# Mutating a nanobody against a plasmid stabilization protein

The target was a plasmid stabilization system protein from Desulforamulus ruminis, or possibly one domain of it: MDENEKHYRVVISQHANGRMWKHFYFLARVSEKAAEQMLNTMLKDIRSLETLPMRNPFYESSYLPENKYRYLLSAQRYRIVYFIEKAESTVYVEDIEDCRQSY

The starting binder was a nanobody, numbered here sequentially rather than by an antibody scheme: QVQLVESGGGLVQAGGSLRLSCTASGRTSSINKMAWFRQAPGKEREFLATVDMGDGATYYMDSVKGRFTISRDKGKNTVYLQMDSLKPEDTAVYYCTAIRMTWNAKFYWGQGTQVTVSS

Here is the predicted structure of the unmutated complex.
Amino acid sequence: MDENEKHYRVVISQHANGRMWKHFYFLARVSEKAAEQMLNTMLKDIRSLETLPMRNPFYESSYLPENKYRYLLSAQRYRIVYFIEKAESTVYVEDIEDCRQSY
Amino acid sequence: QVQLVESGGGLVQAGGSLRLSCTASGRTSSINKMAWFRQAPGKEREFLATVDMGDGATYYMDSVKGRFTISRDKGKNTVYLQMDSLKPEDTAVYYCTAIRMTWNAKFYWGQGTQVTVSS
């Protein structure tokens, strides 16, 4: 199968969706404009996973399976954590974490 | 544009209840989420709760979970905040917000409604 031509449905888990909005509303307390920009960038980046989702590196964690989860940096600050279910042609976004403690 | 009008604020004794409402008008067909913030004098704005206008999913900050309930009337583009077991520290201006989703997200604020909880 030609993976370059395959389009995936992107599903945001309830947990990741909640984390995305928590980050948004936290930033909106101090800057409405910055929160809008972050959200628009993040939604665009999540949508980009519809094609070539295997392009991003594996997400390494002590408590998640090896070689399953991947991540995409968004708005220079957040990690979009996801995995690919090829049998369903679906990308599952499972978390969106703040990288500030990692930098 | 989207305009937000809050109502239902007022004076209430500790332990009492209030129900706030907020109706969106204007270009409302793409409103994705509505939410409530509050701001007490001299404090930073505080996010309280949000509801997805499509599927009704809710999220609450721990400070209000169990006491406040957010709900929506999708057909009226209206969000509610039922506030129970009110405490003097809940005294604040409460702001309604909305996110309109087209090709971009836009964030809108209401003018706020005063809630005062007396001891």
């Amino acid at each position: 199968m030609d993976e370059n031509e395959k389009h995936y449905r992107v599903v945001i888990s309830q947990h990741a969706n909640g984390r995305m909005w928590k980050h948004f509303y936290f930033l909106a307390r101090v800057s409405e404009k910055a929160a809008e920009q972050m959200l628009n960038t993040m939604l665009k980046d999540i949508r980009s996973l519809e094609t070539l989702p295997m392009r991003n590196p594996f997400y390494e964690s002590s408590y998640l399976p090896e070689n399953k989860y991947r991540y995409l940096l968004s708005a220079q600050r957040y990690r979009i954590v996801y995995f690919i279910e090829k049998a369903e042609s679906t990308v599952y976004v499972e978390d969106i974490e703040d990288c500030r403690q990692s930098y | 544009q989207v305009q937000l009008v809050e109502s239902g604020g007022g004076l209430v004794q500790a332990g009492g209840s209030l129900r706030l409402s907020c109706t969106a008008s204007g270009r409302t067909s793409s409103i994705n989420k509505m939410a409530w913030f509050r701001q007490a004098p001299g404090k930073e704005r505080e996010f309280l709760a949000t509801v997805d206008m499509g599927d009704g999913a809710t999220y609450y900050m721990d400070s209000v979970k169990g006491r406040f309930t957010i709900s929506r009337d999708k057909g009226k583009n209206t969000v509610y905040l039922q506030m129970d077991s009110l405490k003097p520290e809940d005294t604040a201006v409460y702001y309604c917000t909305a996110i309109r989703m087209t090709w971009n997200a836009k964030f809108y604020w209401g003018q706020g409604t005063q809630v005062t909880v007396s001891s």

The site was a helical face of the target, with aromatic Trp21, Phe24 and Tyr25 near charged Arg29, Glu32 and Glu36. The binder's CDR1, CDR2 and framework gathered around that tyrosine, while CDR3 reached toward the target's Leu39 and Asn40.

All structures and binding changes here were computed, with nothing measured in a lab. Each step mutated the best binder so far, called the template.

## CDR3 beside the target's Phe24

Step 1 combined N32K, T50H, K106R and F107L, which seemed in the model to leave complex formation unaffected. The binder's Arg106 formed a salt bridge with target Glu36, which lysine had only grazed, and its His50 added packing on target Trp21. However, position 32 lost its faint contact and position 107 left target Ala28. Gains and losses may have cancelled, and the template stayed.

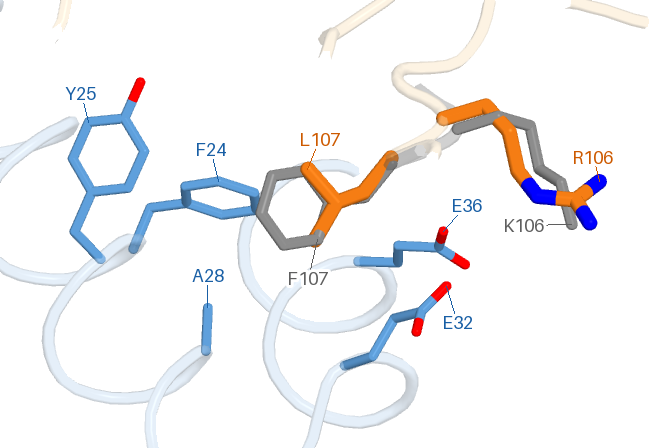
F107L and K106R near target Phe24, Glu32 and Glu36, with old side chains gray, new ones orange and target residues blue. Here and below, any dashes link polar atoms that lie close in one sampled model; the text goes by what most predictions agree on, which may be fewer bonds.

In step 2, the I99V, N104A, K106P and F107H variant lost much of its predicted affinity. It had no reliable docking to inspect. Polar histidine may have been a poor substitute for the binder's Phe107 against target Phe24, or proline may have distorted CDR3.

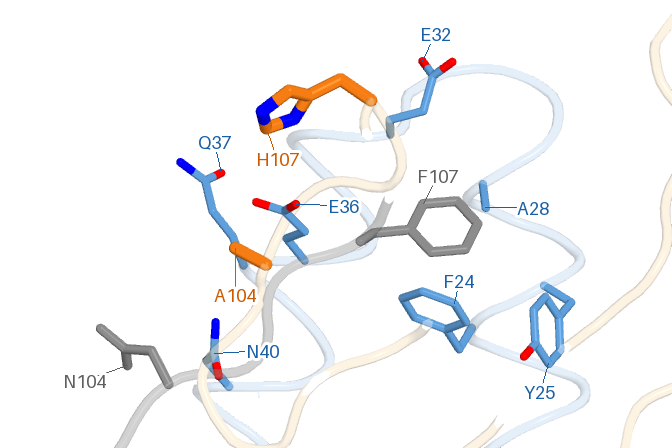
F107H and N104A, laid onto the template's pose, near target Phe24, Glu36 and Asn40.

After T50K and F107W in step 3, modelled binding moved downward. The binder's Thr50 had packed on and hydrogen-bonded to target Tyr25. A long, charged lysine might have fitted badly there, but the complex was too uncertain to tell.

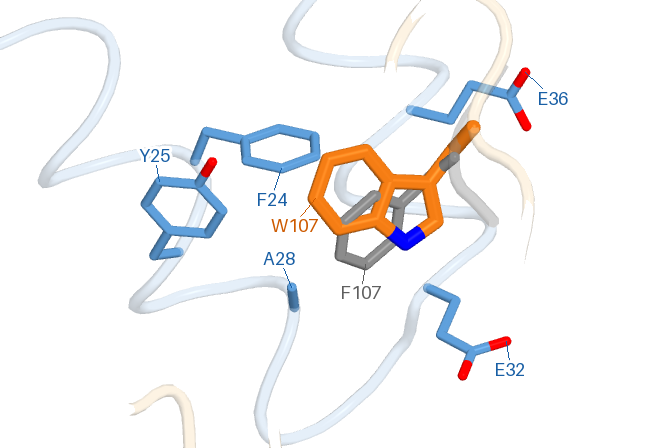
F107W near target Phe24, Tyr25 and Ala28.

Y59N and F107Y, in step 4, left the binder's predicted hold far looser, without a dependable pose. Its Tyr59 had only brushed target Lys22, while its Phe107 had lain against target Phe24, Ala28 and Glu32. That position may have lacked room for an added hydroxyl.

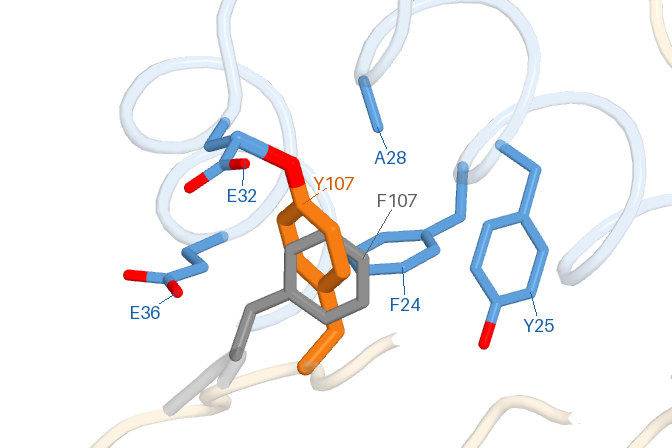
F107Y near target Phe24, Ala28 and Glu32.

## Around the target's Trp21 and Tyr25

Step 5 paired A57I with I99V, and the computed verdict was a greatly improved binder, which became the template. Its Ile57 just reached target Gln14, where alanine had made no lasting contact. Its Val99, one carbon smaller than isoleucine, kept target Trp21 and Phe24 but gave up Leu39. These modest changes did not explain so large a gain.

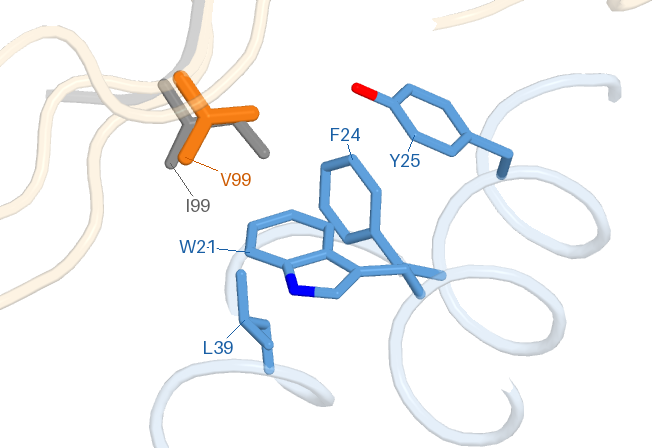
I99V near target Trp21, Phe24 and Leu39.

Step 6 brought N32W, A35M and F107R, which were predicted to strongly disfavor complex formation. No credible pose emerged. Methionine may have crowded target Tyr25, against which the binder's small Ala35 had sat, and arginine brought a charge next to target Phe24.

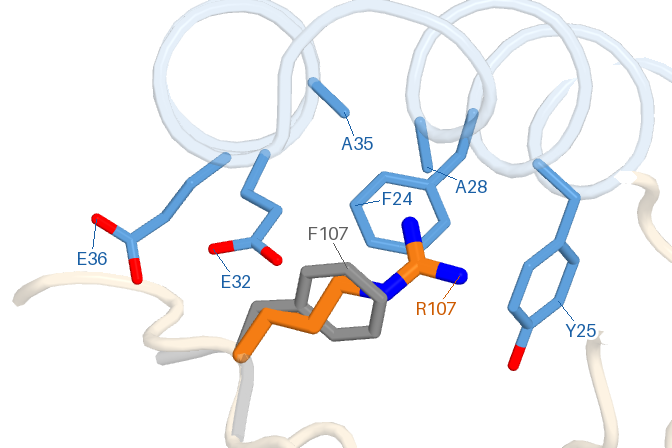
F107R, laid onto the template's pose, near target Phe24, Glu32 and Glu36.

The K33H, A105N and K106F variant of step 7 lost predicted affinity heavily and could not be placed with confidence. In the template, binder Lys33 had packed on target Trp21, Ala105 on target Leu39, and Lys106 had formed a salt bridge with target Glu36. Phenylalanine could not supply that charge, one possible cause among several.

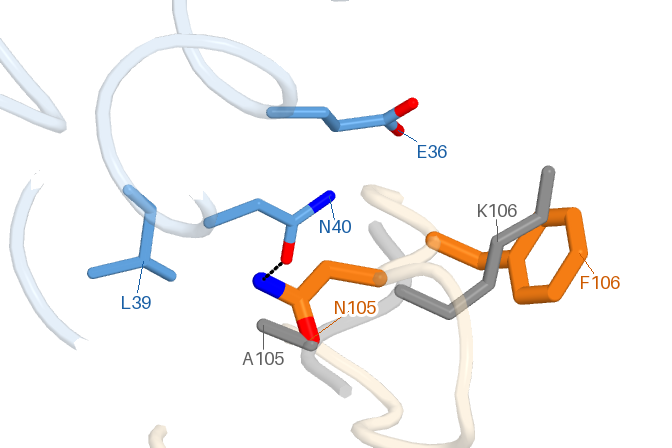
A105N and K106F near target Glu36, Leu39 and Asn40.

With N32R, I57E and T97D in step 8, computed binding fell steeply. All three positions still made only glancing contacts, while the binder's Arg45 and Trp109 lost their packing on target Arg29 and Glu32, respectively. Aspartate beside target Tyr25 may have shed water without finding a compensating charge.

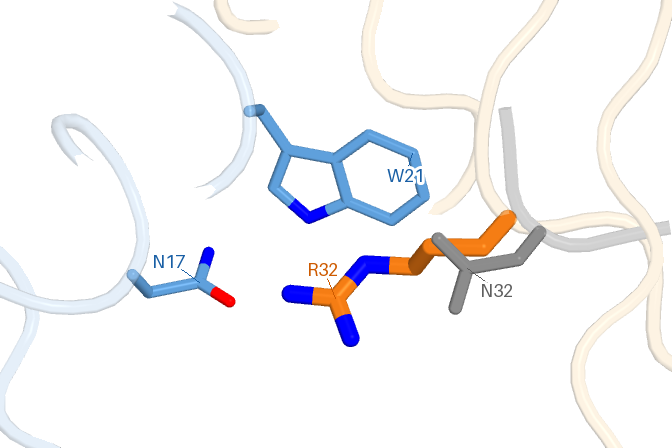
N32R near target Asn17 and Trp21.

In step 9, N32K, T50P, Y59R and T97P greatly loosened the modelled hold, leaving no trustworthy pose. Both prolines replaced binder threonines next to target Tyr25. Proline lacks a backbone NH as well as a hydroxyl, so it may have disturbed the strands supporting this contact.

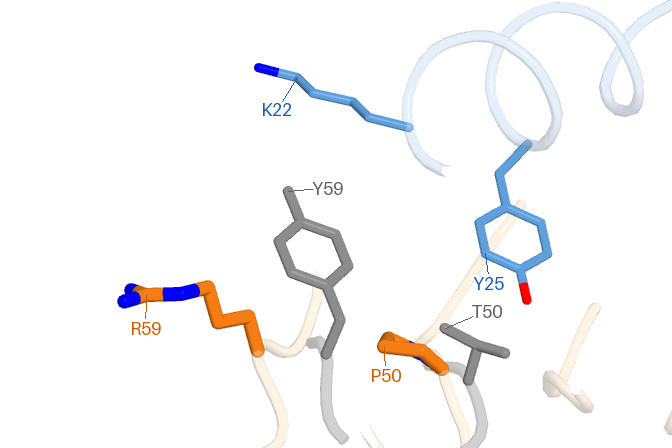
T50P and Y59R near target Lys22 and Tyr25.

For N32V, K33N and F107L in step 10, the prediction was an improved binder, and it took over as template. Its Val32 packed on target Trp21, which asparagine had merely skimmed. Its Asn33 kept that ring and added a hydrogen bond to target Tyr25, as did its Thr97. Its Leu107 retained target Phe24 and Glu32 but not Ala28. Closer engagement of the target's rings plausibly outweighed some lost framework packing on its Ala28 and Arg29.

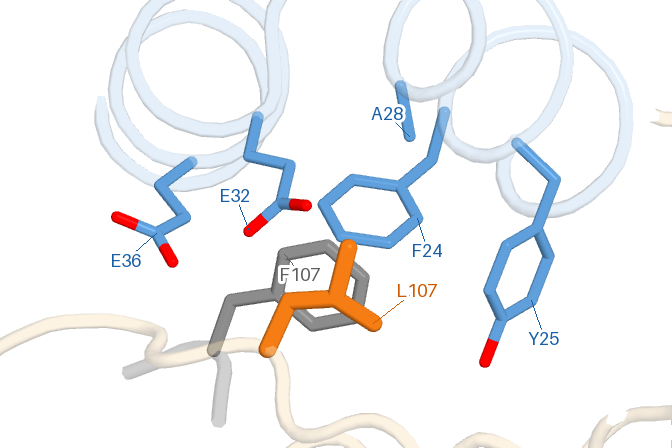
F107L near target Phe24, Ala28 and Glu32.

## The CDR3 tip at the target's Asn40

Step 11 introduced W103S and N104T, which appeared to leave predicted complex formation unchanged. Binder position 103 lost its slight contact with target Asn40, and position 104 lost its hydrogen bond to the same residue. Neither interaction seemed essential, and the template was retained.

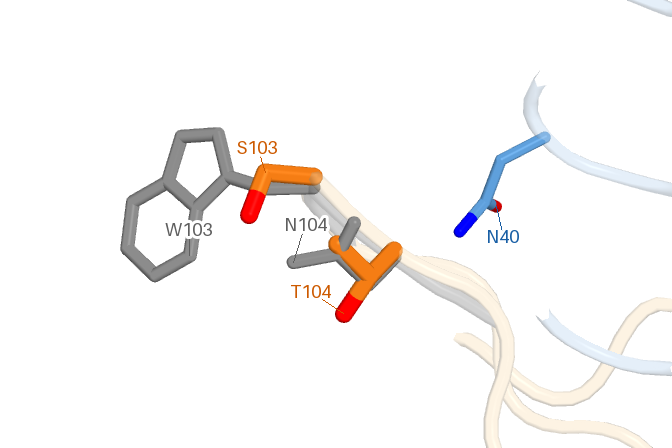
N104T and W103S near target Asn40.

The S30G, D55S, M101I and N104G variant of step 12 gained predicted affinity and was carried forward. Binder positions 30 and 55 had no stable target contact before or after. Its Ile101 only grazed target Leu39 and Leu43, whereas methionine had packed on Leu39, and its Gly104 gave up the hydrogen bond to target Asn40. The contacts did not account for the gain, though glycine may have eased loop strain.

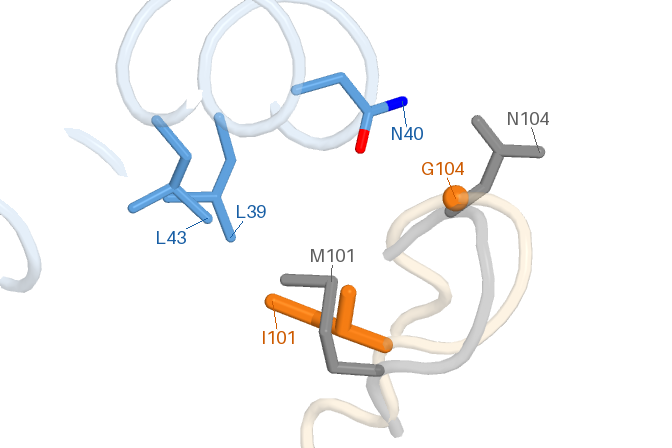
M101I and N104G near target Leu39, Asn40 and Leu43.

## The three loops across the helical face

After N33D, D52T, Y59H and L107W in step 13, modelled binding dropped sharply. The binder's Thr52 and His59 gained hydrogen bonds to target Asn17 and the Gly18 backbone, respectively, and its Trp107 spread onto target Tyr25 and Ala28. Yet its Glu44 lost a salt bridge to target Arg29, and its Thr97 lost the bond to target Tyr25. The bulky ring may have displaced these neighbors.

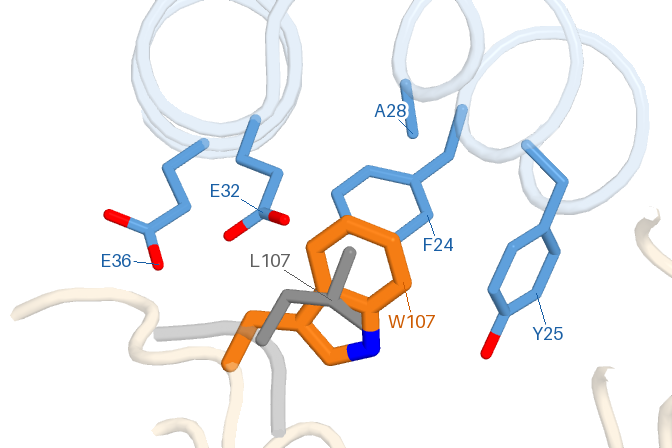
L107W near target Phe24, Tyr25 and Ala28.

A35M and V99A, in step 14, left the predicted hold much looser and the pose unresolved. Alanine probably covered target Trp21 and Phe24 less well than the binder's Val99 had. Methionine at 35 again accompanied a large loss, consistent with little room beside target Tyr25.

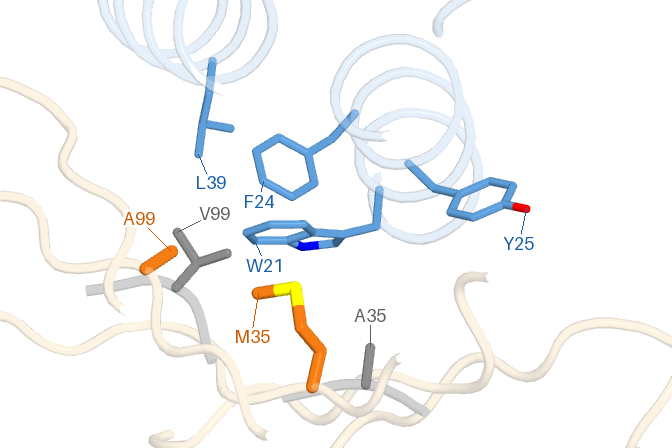
V99A and A35M near target Trp21, Phe24 and Tyr25.

Step 15 tested N33W and D52Q, and the computed verdict was a badly impaired binder. Its Trp33 still packed on target Trp21 but no longer bonded to Tyr25, and its Gln52 lost a faint contact with target Asn17. The binder's Val32 and Thr97 also lost contacts with these rings, suggesting that the larger side chain had disrupted their arrangement.

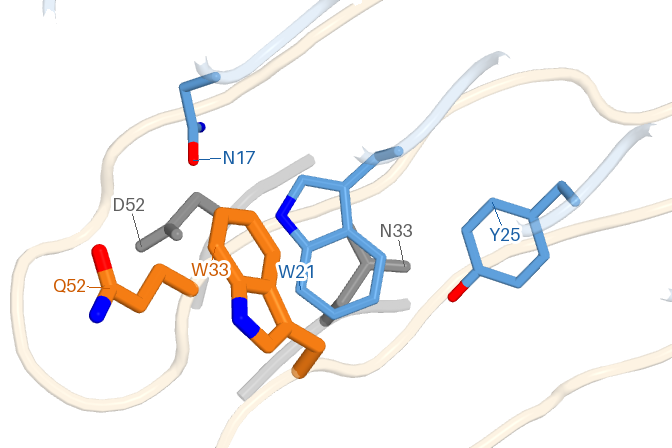
N33W and D52Q near target Asn17, Trp21 and Tyr25.

In step 16, D52L, Y59E, I101R and L107V seemed to strongly disfavor the modelled complex. The binder's Leu52 packed on target Asn17 and Trp21, and its Glu59 formed a salt bridge with target Lys22. However, its shorter Val107 no longer reached target Phe24, and its Ala105 left target Leu39. The lost hydrophobic packing may have mattered more than the gains.

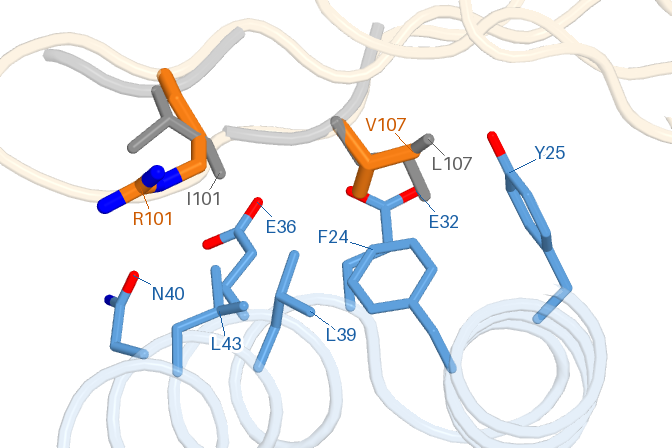
L107V and I101R near target Phe24, Leu39 and Leu43.

The Y59F and L107S variant of step 17 lost predicted affinity. Binder Phe59 packed on target Gly18 and Lys22 as tyrosine had. Its Ser107 gained a hydrogen bond to target Glu36 but abandoned Phe24 and Glu32, making that lost packing the likelier cause.

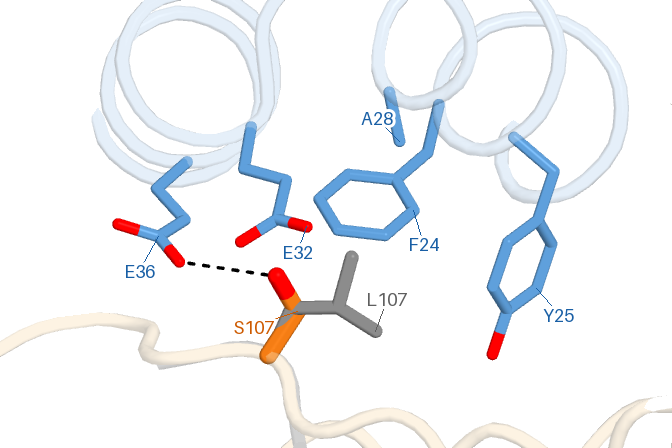
L107S near target Phe24, Glu32 and Glu36.

With I57P and T58G in step 18, computed binding moved upward, giving a new template. Binder Pro57 packed on target Gln14 as isoleucine had, and position 58 still made no lasting contact. Elsewhere, the binder's Asp52 gained a hydrogen bond to target Trp21, and its Val99 packed on target Tyr25. The proline and glycine pair may have reshaped CDR2 to seat the binder better.

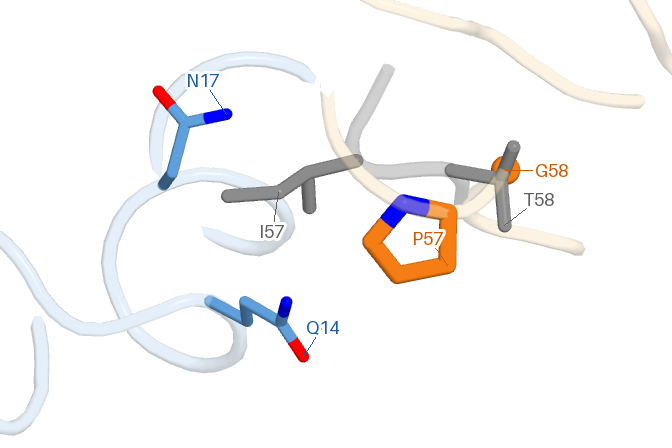
I57P and T58G near target Gln14 and Asn17.

N33R and L107W, in step 19, left the modelled hold far looser. Binder Arg33 packed on target Tyr25 without asparagine's hydrogen bond, and its Trp107 again covered more surface. Meanwhile its Asp52 lost hydrogen bonds to target Asn17 and Trp21, and its Glu44 again lost target Arg29. Added bulk may have shifted the binder away from these partners.

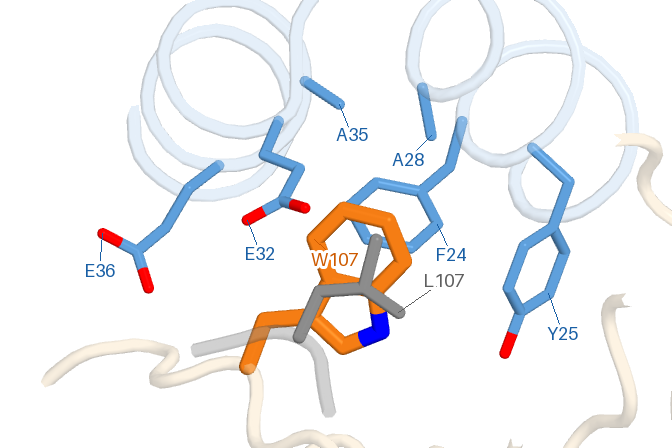
L107W near target Phe24, Tyr25 and Ala28.

## The whole interface

The best design was the step 18 template, with a confidently modelled interface and far better predicted binding than the start. It carried S30G, N32V, K33N, D55S, A57P, T58G, I99V, M101I, N104G and F107L.

Its sequence was: QVQLVESGGGLVQAGGSLRLSCTASGRTSGIVNMAWFRQAPGKEREFLATVDMGSGPGYYMDSVKGRFTISRDKGKNTVYLQMDSLKPEDTAVYYCTAVRITWGAKLYWGQGTQVTVSS

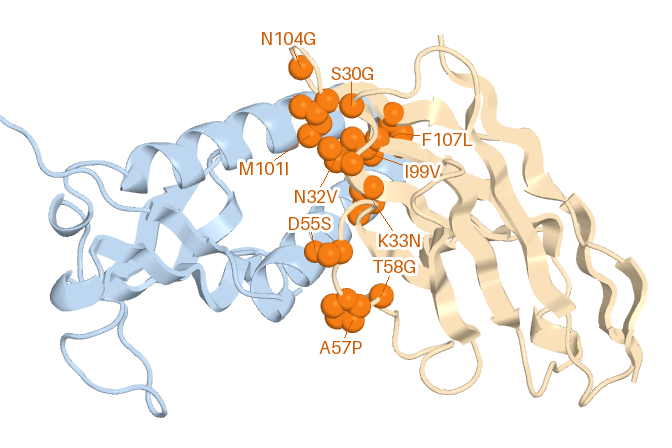
The final complex, with the target pale blue, the binder pale orange and side chains that differ from the start as orange spheres.

The predictions favored compact binder side chains around the target's Trp21, Phe24 and Tyr25. Val32, Ala35 and Val99 supplied nonpolar packing, alongside framework Phe37 and Phe47. Asn33 and Thr97 supplied hydrogen bonds to the target's tyrosine, and Asp52 to its Asn17 and Trp21. At binder position 107, leucine or phenylalanine covered target Phe24 while the backbone bonded to target Glu36. At the edges, binder Glu44 paired with target Arg29, Pro57 and Tyr59 rested on target Gln14 and Lys22, and Ala105 met target Leu39 and Asn40.

Because mutations came in groups, individual preferences remained inferences. The predictions argued against bulk at binder positions 33 and 35, and against tryptophan, polar or very short side chains at 107. They favored preserving the fit around the target's aromatic rings over adding salt bridges or hydrogen bonds at its expense.